# Point mutations in a nanobody designed against human TNF ligand superfamily member 4

The target was the THD domain of human tumor necrosis factor ligand superfamily member 4.

Target sequence: QVSHRYPRIQSIKVQFTEYKKEKGFILTSQKEDEIMKVQNNSVIINCDGFYLISLKGYFSQEVNISLHYQKDEEPLFQLKKVRSVNSLMVASLTYKDKVYLNVTTDNTSLDDFHVNGGELILI

Starting nanobody, numbered sequentially: EVQLVESGGGLVQPGRSLTLSCAASGSTYTDVIMGWYRQAPGKQRELVAAIVDDNIEYADSVKGRFTISRDNAKNSIYLQMNSLRPEDTALYYCARIDLGDDILAYWGQGTQVTVSS

This is the structural model for those sequences.
């Protein structure tokens, strides 16, 4: 017997490995999603709800990383002075919210910064 | 093959407590989220609590009142629900979400929790 049940869970898996100095992380998605889409450097939310968000990645240097959903609001998540992230969080998101990653450093250039295994999942 | 069996639902008065259990079968891997969702009549299924590795998250509406826990020896998760309110009334589902190349969700049958005077 199998507990493979409906309803289908709506989700998006987004990879981020490239960082461009003036544009931030390049986000790519490998599958279609009906309510979440990658546009520019953000995931666009097209349905109100509570979202489970998984964020993973290994950084080439120590950074401060944060996850945002609107420009002027507190970030959903932030870590300072880390070389990796493997975190789970919950957020209440609404129609037209734009979810994006920000990275900063205290004293180090981001010119050669890159991420191995960068993955952002919203469910 | 994944099987999830919930138990522990019932009718309780506001302010009381219940513990839900979910017995899981199948392989456990890294990158698997186990959790509880709930669905009230006429509403969408919503996340209540989730656990992956040592990370635990709760919906804002239950934070401080509900506690998710895991017993690896019994391959089970639990939801301790304290200070229950009428708005917690819902069908509660155990969920396993595999985060591999494809995101796959497996659900139990649900256990009804009704909070009423």
């Amino acid at each position: 017997q199998v507990s493979h049940r409906y309803p289908r869970i709506q989700s998006i898996k987004v990879q981020f490995t490239e960082y461009k100095k003036e544009k931030g992380f390049i986000l790519t998605s490998q599958k279609e999603d009906e309510i979440m889409k990658v546009q520019n450097n953000s995931v666009i939310i097209n349905c109100d709800g509570f979202y489970l968000i998984s964020l993973k990645g290994y950084f080439s240097q120590e950074v401060n990383i944060s996850l945002h959903y609107q420009k002027d609001e507190e970030p959903l998540f932030q870590l300072k002075k880390v070389r990796s992230v493997n975190s789970l969080m919950v957020a209440s998101l609404t129609y037209k919210d734009k979810v994006y990653l920000n990275v900063t450093t205290d004293n180090t250039s981001l010119d050669d910064f890159h991420v191995n295994g960068g993955e952002l999942i919203l469910i | 093959e994944v099987q999830l069996v919930e138990s522990g639902g019932g009718l309780v008065q506001p302010g009381r407590s219940l513990t839900l259990s979910c017995a899981a079968s199948g392989s456990t891997y890294t990158d698997v989220i186990m959790g509880w969702y709930r669905q009230a009549p006429g509403k969408q299924r919503e996340l209540v609590a989730a656990i992956v590795d040592d990370n635990i998250e709760y919906a804002d509406s239950v934070k401080g009142r509900f506690t998710i826990s895991r017993d690896n020896a019994k391959n089970s998760i639990y939801l301790q629900m304290n200070s229950l309110r009428p708005e917690d009334t819902a069908l509660y589902y155990c969920a396993r979400i595999d985060l591999g190349d494809d995101i796959l969700a497996y659900w139990g049958q649900g256990t009804q929790v009704t909070v009423s005077s």

All structures and mutational effects described here were obtained by computation, and none was measured experimentally.

## I103Y

In short, I103Y was predicted to bind far worse than the starting design, which remained the current lead. In the binder's CDR3 loop, I103 had rested against target S11 and K13. The tyrosine could not be placed reliably, so the contacts offered no firm explanation, although its ring may have been too large for the site.

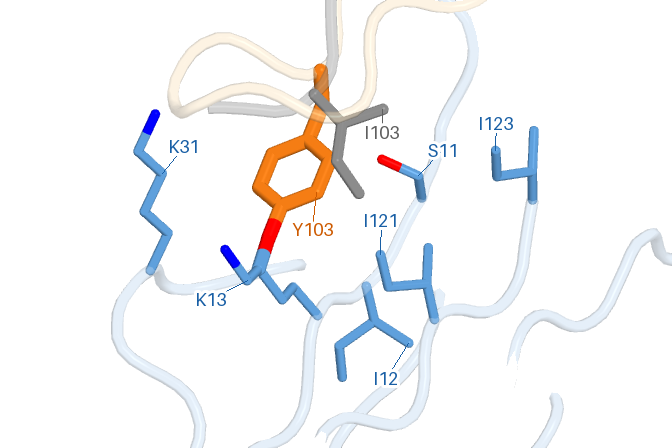
I103Y, with the old side chain in gray, the new one in orange, and target residues including S11, K13 and I121 in blue. The close-ups each come from a single predicted structure, whose polar contacts are dashed; the text follows the consensus of the predictions, so the two can differ.

## N55Y

According to the model, N55Y moved binding downward from the current lead. In CDR2, N55 had hydrogen-bonded to the backbone of target N86 and lain against target L88. Tyrosine found no lasting partner, and nearby binder E57 lost contact with target L88 and M89, suggesting that the ring disturbed its neighbors.

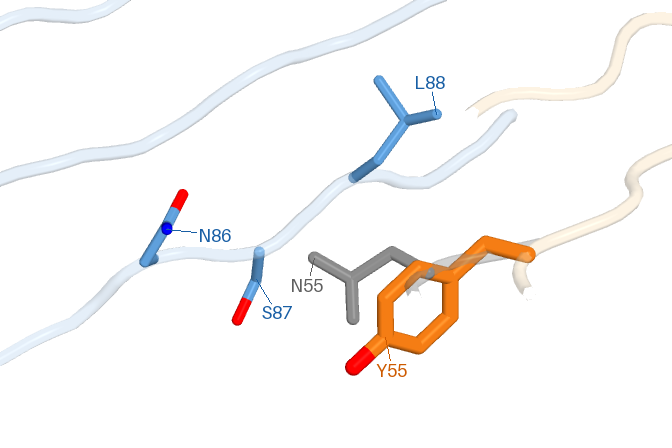
N55Y beside target N86, S87 and L88.

## V52W

The V52W mutant was predicted to bind about as tightly as the current lead and was not retained. The CDR2 valine had touched only target L88, whereas tryptophan also reached target K56, N86 and S87. Binder L99, however, lost its contacts with target K13 and I121, which may have offset the broader packing.

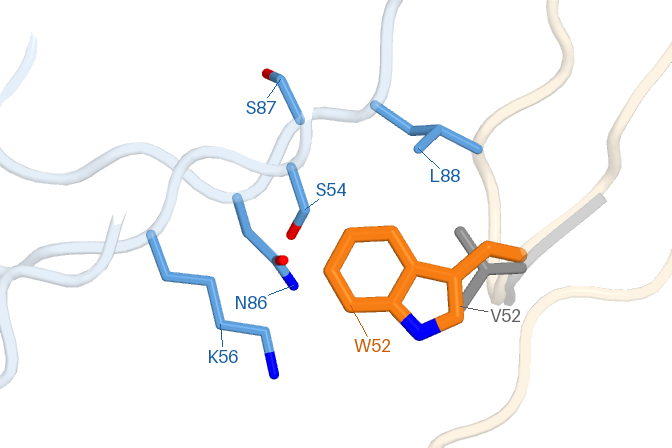
V52W with target S54, K56, N86, S87 and L88.

## A50I

The model indicated that A50I likely diminished binding, and alanine was kept. In CDR2, A50 had sat against target L52, and isoleucine extended that contact to target L88. Meanwhile, binder V52 lost its own contact with L88, and binder N55 lost its hydrogen bond to the target N86 backbone. The larger side chain appeared to compete for space already in use.

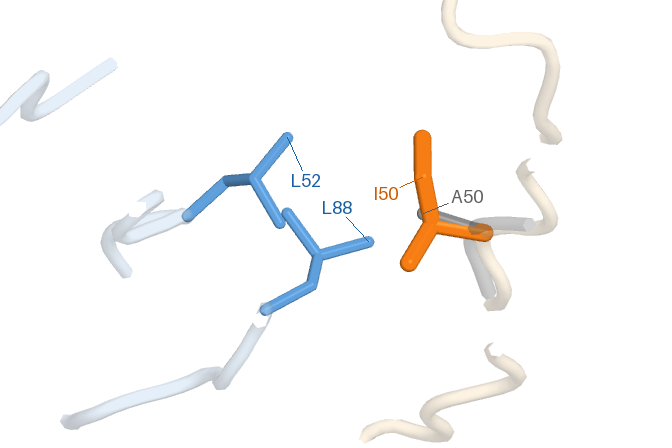
A50I next to target L52 and L88.

## D102E

On evaluation, D102E was predicted to bind slightly more strongly, and this mutant became the current lead. The CDR3 aspartate had made no persistent contact, while glutamate just grazed target K31. An extra methylene could bring the negative charge nearer to that lysine, but so faint a contact gave this explanation little support.

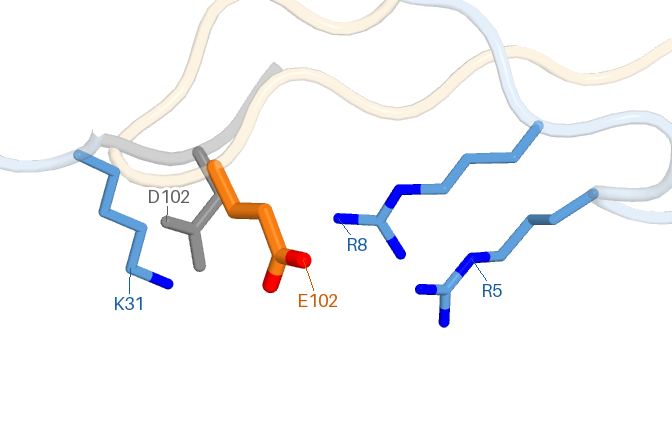
D102E with target R5, R8 and K31.

## V52R

The outcome for V52R was better predicted binding, and it joined D102E in the current lead. Where valine had leaned on target L88, arginine formed a hydrogen bond to target S54 and a salt bridge with target E119, despite lying near the positive charge of target K56. That lysine also switched its salt bridge from binder D31 to binder D53, while D31 sat near the like-charged target E119. The new polar interactions apparently outweighed these repulsions.

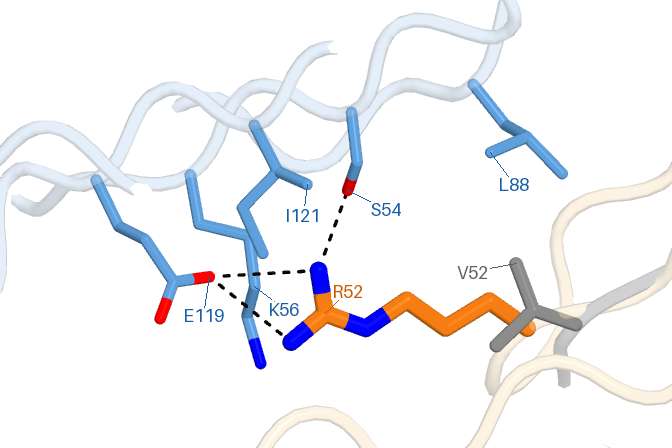
V52R among target S54, K56, L88 and E119.

## A105V

Modelled binding after A105V fell below that of the current lead. Alanine and valine both contacted target I9 from this CDR3 position, so the added bulk reached no new partner. Elsewhere, binder E1 gained a salt bridge with target R5, but binder D53 lost its bridge with target K56. A close fit against I9 may have left little room for a larger residue.

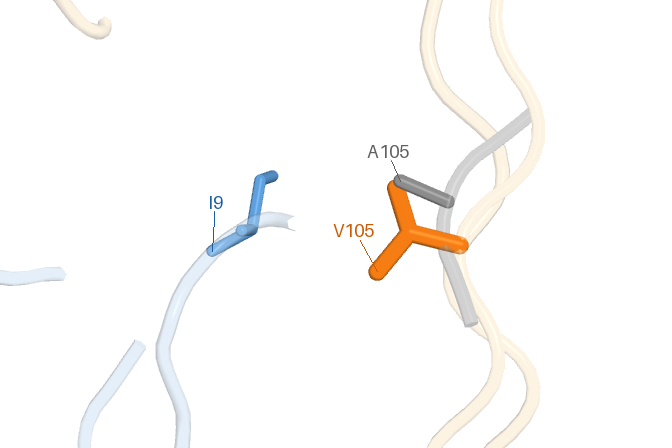
A105V against target I9.

## N55F

The N55F mutant was expected to bind less tightly than the current lead. Phenylalanine lay against target N86 but could not reproduce the hydrogen bonds that asparagine had made to it. Binder D53 and E57 also lost their hydrogen bonds to target N86 and the target V90 backbone, respectively. As with tyrosine, an aromatic ring here seemed to unsettle the surrounding CDR2 contacts.

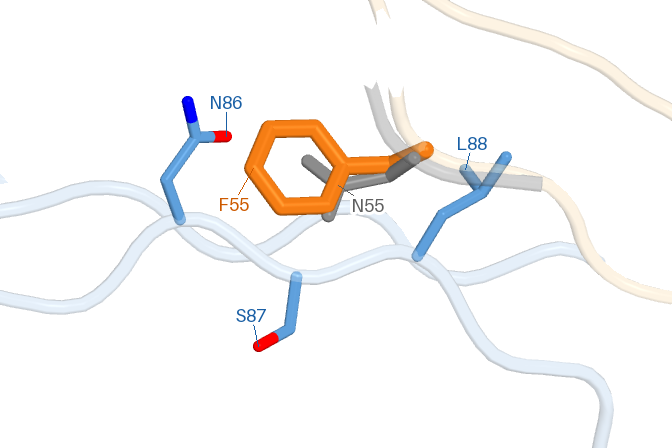
N55F near target N86, S87 and L88.

## N55G

Judging from the model, N55G likely had little effect on binding, and the current lead was unchanged. Glycine gave up the hydrogen bonds to target N86 and only brushed that residue and target L88. Those bonds therefore seemed dispensable, which pointed to bulk as the more probable fault of tyrosine and phenylalanine.

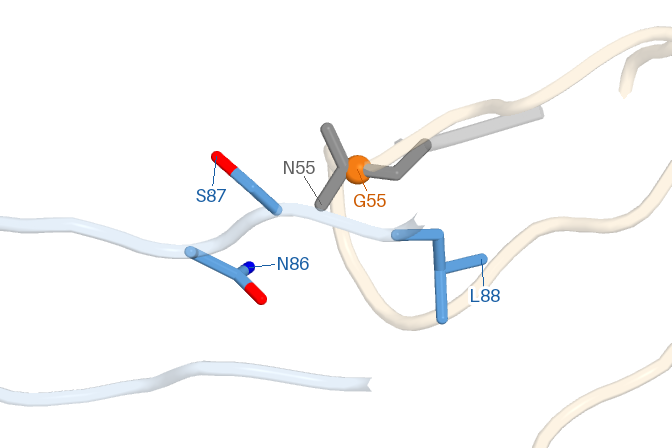
N55G alongside target N86, S87 and L88.

## G100W

When evaluated, G100W gave weaker predicted binding than the current lead. The backbone of this CDR3 glycine had hydrogen-bonded to target K13, with which tryptophan kept only a glancing contact. Binder E102 also lost the salt bridge with target K31 that it made in the current lead. Glycine permits backbone conformations that other residues disfavor, and the loop may have relied on that freedom.

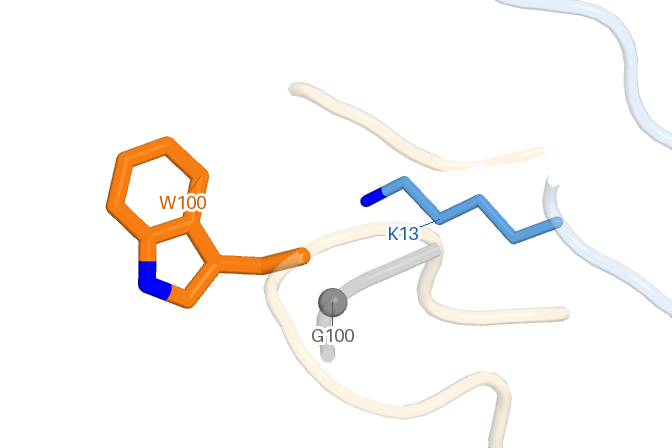
G100W beside target K13.

## E102D

In brief, the reversion E102D left predicted binding about the same, and glutamate was retained. In the current lead, E102 formed salt bridges with target R8 and K31, and the shorter aspartate preserved the one with K31. Given how slight the earlier gain from D102E had been, either acidic residue seemed adequate.

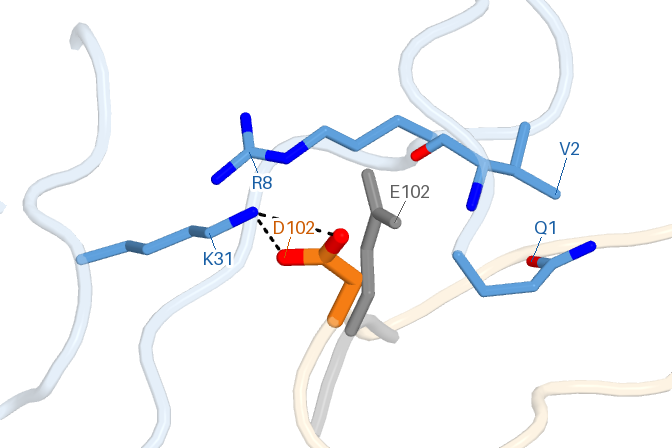
E102D with target Q1, V2, R8 and K31.

## A105W

In the model, A105W lowered binding relative to the current lead. Tryptophan kept alanine's contact with target I9, reached target I123 and made a main-chain hydrogen bond with target Y6. However, binder D53 lost its hydrogen bond to target N86, and binder E102 its salt bridge with target K31. Together with A105V, this suggested that enlarging position 105 cost more elsewhere than it returned locally.

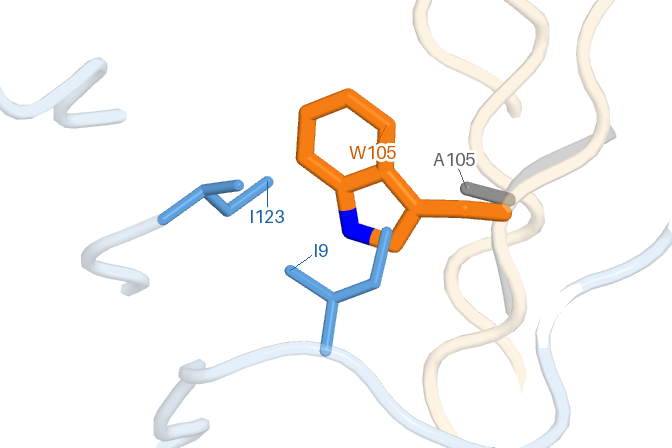
A105W against target I9 and I123.

## I103V

The I103V mutant was computed to bind less tightly than the current lead. Isoleucine had contacted target I9 and S11 in that design, whereas valine touched target S11 and K13, and the binder shifted on the target. Since both a smaller and a larger replacement fared worse, isoleucine probably had a shape that helped to seat CDR3.

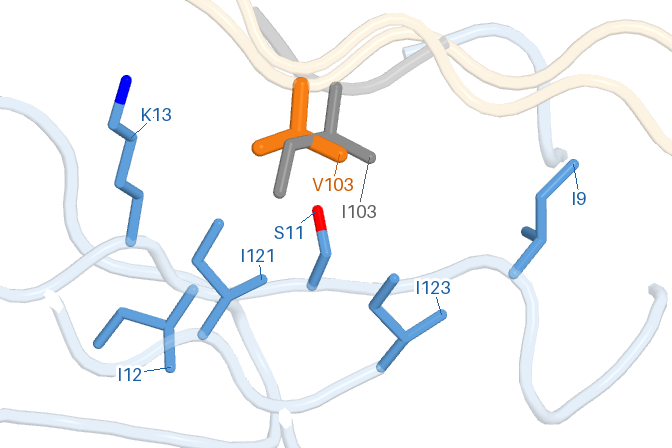
I103V among target residues including I9, S11 and K13.

## R52Y

By the model's account, R52Y likely enhanced binding, and the mutant became the current lead. Tyrosine gave up arginine's hydrogen bond to target S54 and salt bridge with target E119, but it packed against target S54, K56 and L88 and hydrogen-bonded to K56. Binder N55 also gained contact with target S87 and L88.

The neutral ring plausibly relieved the repulsion with K56 while combining packing with a polar interaction. Size alone was an unlikely explanation, because tryptophan had covered a broad surface without hydrogen bonding to the target and had done no better than valine.

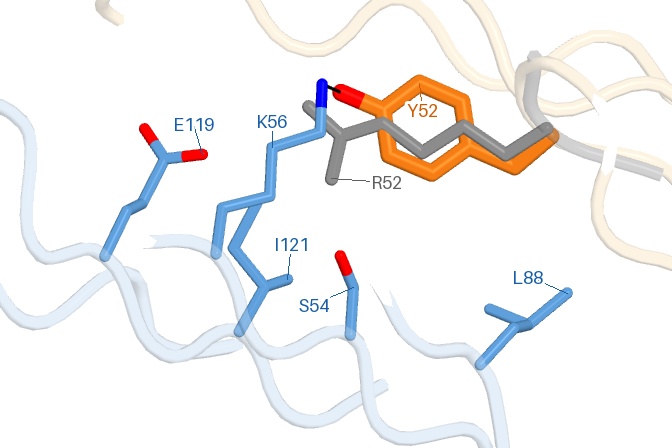
R52Y with target S54, K56, L88 and E119.

## L99V

Once assessed, L99V was predicted to bind about as strongly as the current lead and was not carried forward. Both CDR3 residues hydrogen-bonded through their backbone to target K13 and rested on target I121. The shorter hydrophobic side chain appeared sufficient for this role.

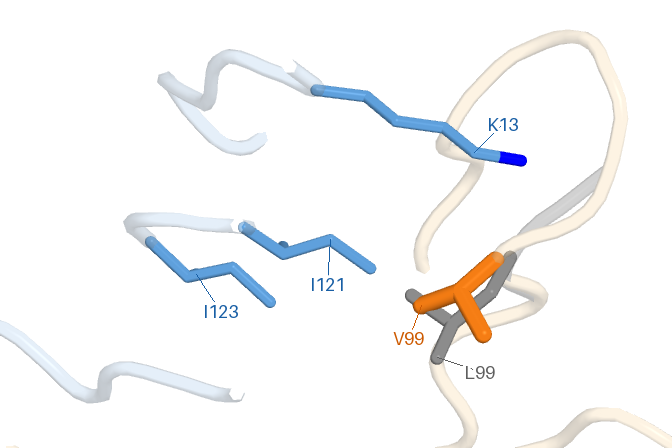
L99V near target K13, I121 and I123.

## Y52M

Put simply, Y52M was predicted to worsen binding, and tyrosine stayed. Methionine retained contact with target L88 but lost the packing on target S54 and K56 and the hydrogen bond to K56. Binder D53 ceded its salt bridge with that lysine to binder D31, and binder D53 and N55 both lost hydrogen bonding to target N86. A flexible, nonpolar chain seemed unable to support this polar network.

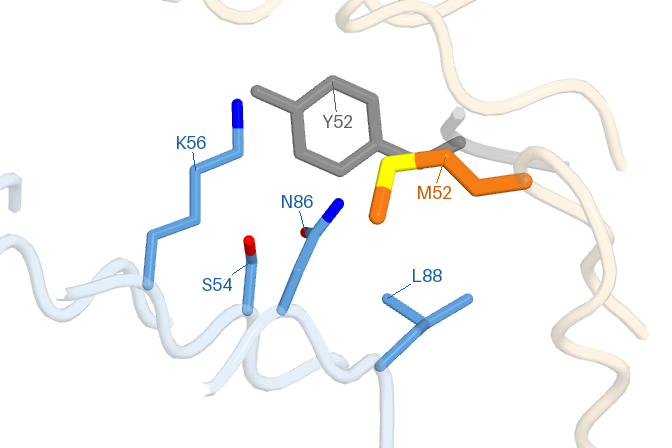
Y52M among target S54, K56, N86 and L88.

## E57F

Computed binding after E57F dropped relative to the current lead. The CDR2 glutamate had stretched across target L88, M89 and V90 and hydrogen-bonded to the V90 backbone, while phenylalanine touched only V90. The binder shifted, and its L47 and A50 lost contact with target L52. Although this patch was hydrophobic, its backbone offered a polar anchor that phenylalanine could not use, which may explain the loss.

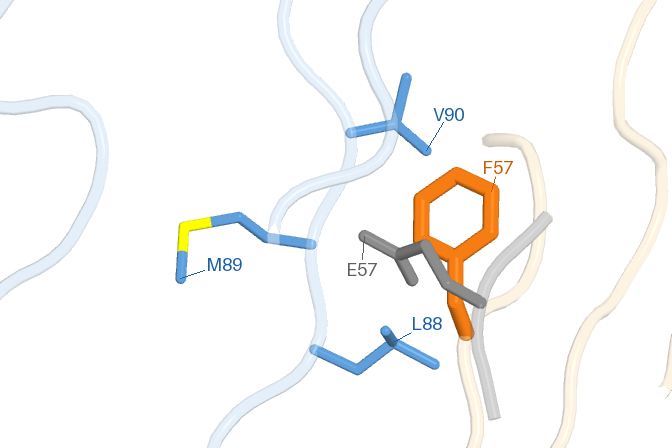
E57F beside target L88, M89 and V90.

## The design carrying V52Y and D102E

The best design overall combined D102E with V52Y, the latter reached by way of arginine. It was predicted to bind far better than the starting nanobody, and its interface was modelled with confidence.

Final sequence: EVQLVESGGGLVQPGRSLTLSCAASGSTYTDVIMGWYRQAPGKQRELVAAIYDDNIEYADSVKGRFTISRDNAKNSIYLQMNSLRPEDTALYYCARIDLGDEILAYWGQGTQVTVSS

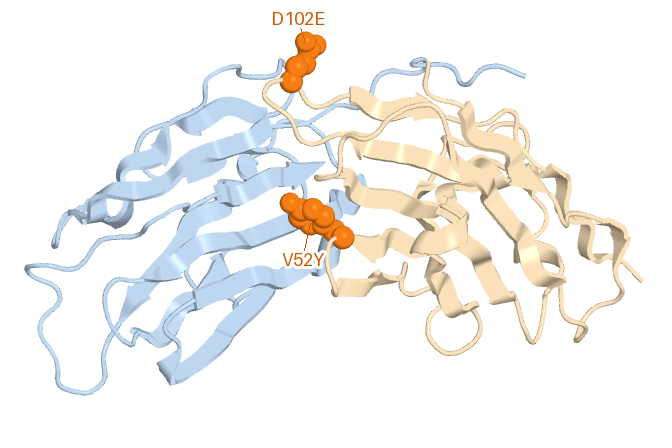
The final complex, with the target in pale blue, the binder in pale orange and the side chains changed by V52Y and D102E as orange spheres.

In binder CDR2, the predictions favored a residue at position 52 that could both pack and hydrogen-bond near target S54, K56 and L88, with tyrosine the best of those tried. Around it, binder D53 paired with target K56, and glutamate at position 57 was preferred to phenylalanine along target L88 to V90. Binder I33, L47 and a small A50 covered target L52, although I33, L47 and D53 were never varied.

In binder CDR3, the predictions favored glycine at position 100 beside target K13, isoleucine at 103 against target S11, and alanine at 105 against target I9. Position 99 accepted leucine or valine on target I121, and position 102 accepted either acidic residue near target K31. Binder I97 on target I9 and I123, and framework W107 along the target's N-terminal loop, also formed part of the interface but went untested.

The predictions mainly disfavored added bulk at binder positions 50, 100, 103 and 105, aromatic rings at 55 and 57, and shortening of I103. In these models, a larger side chain clearly helped only where it also hydrogen-bonded to the target.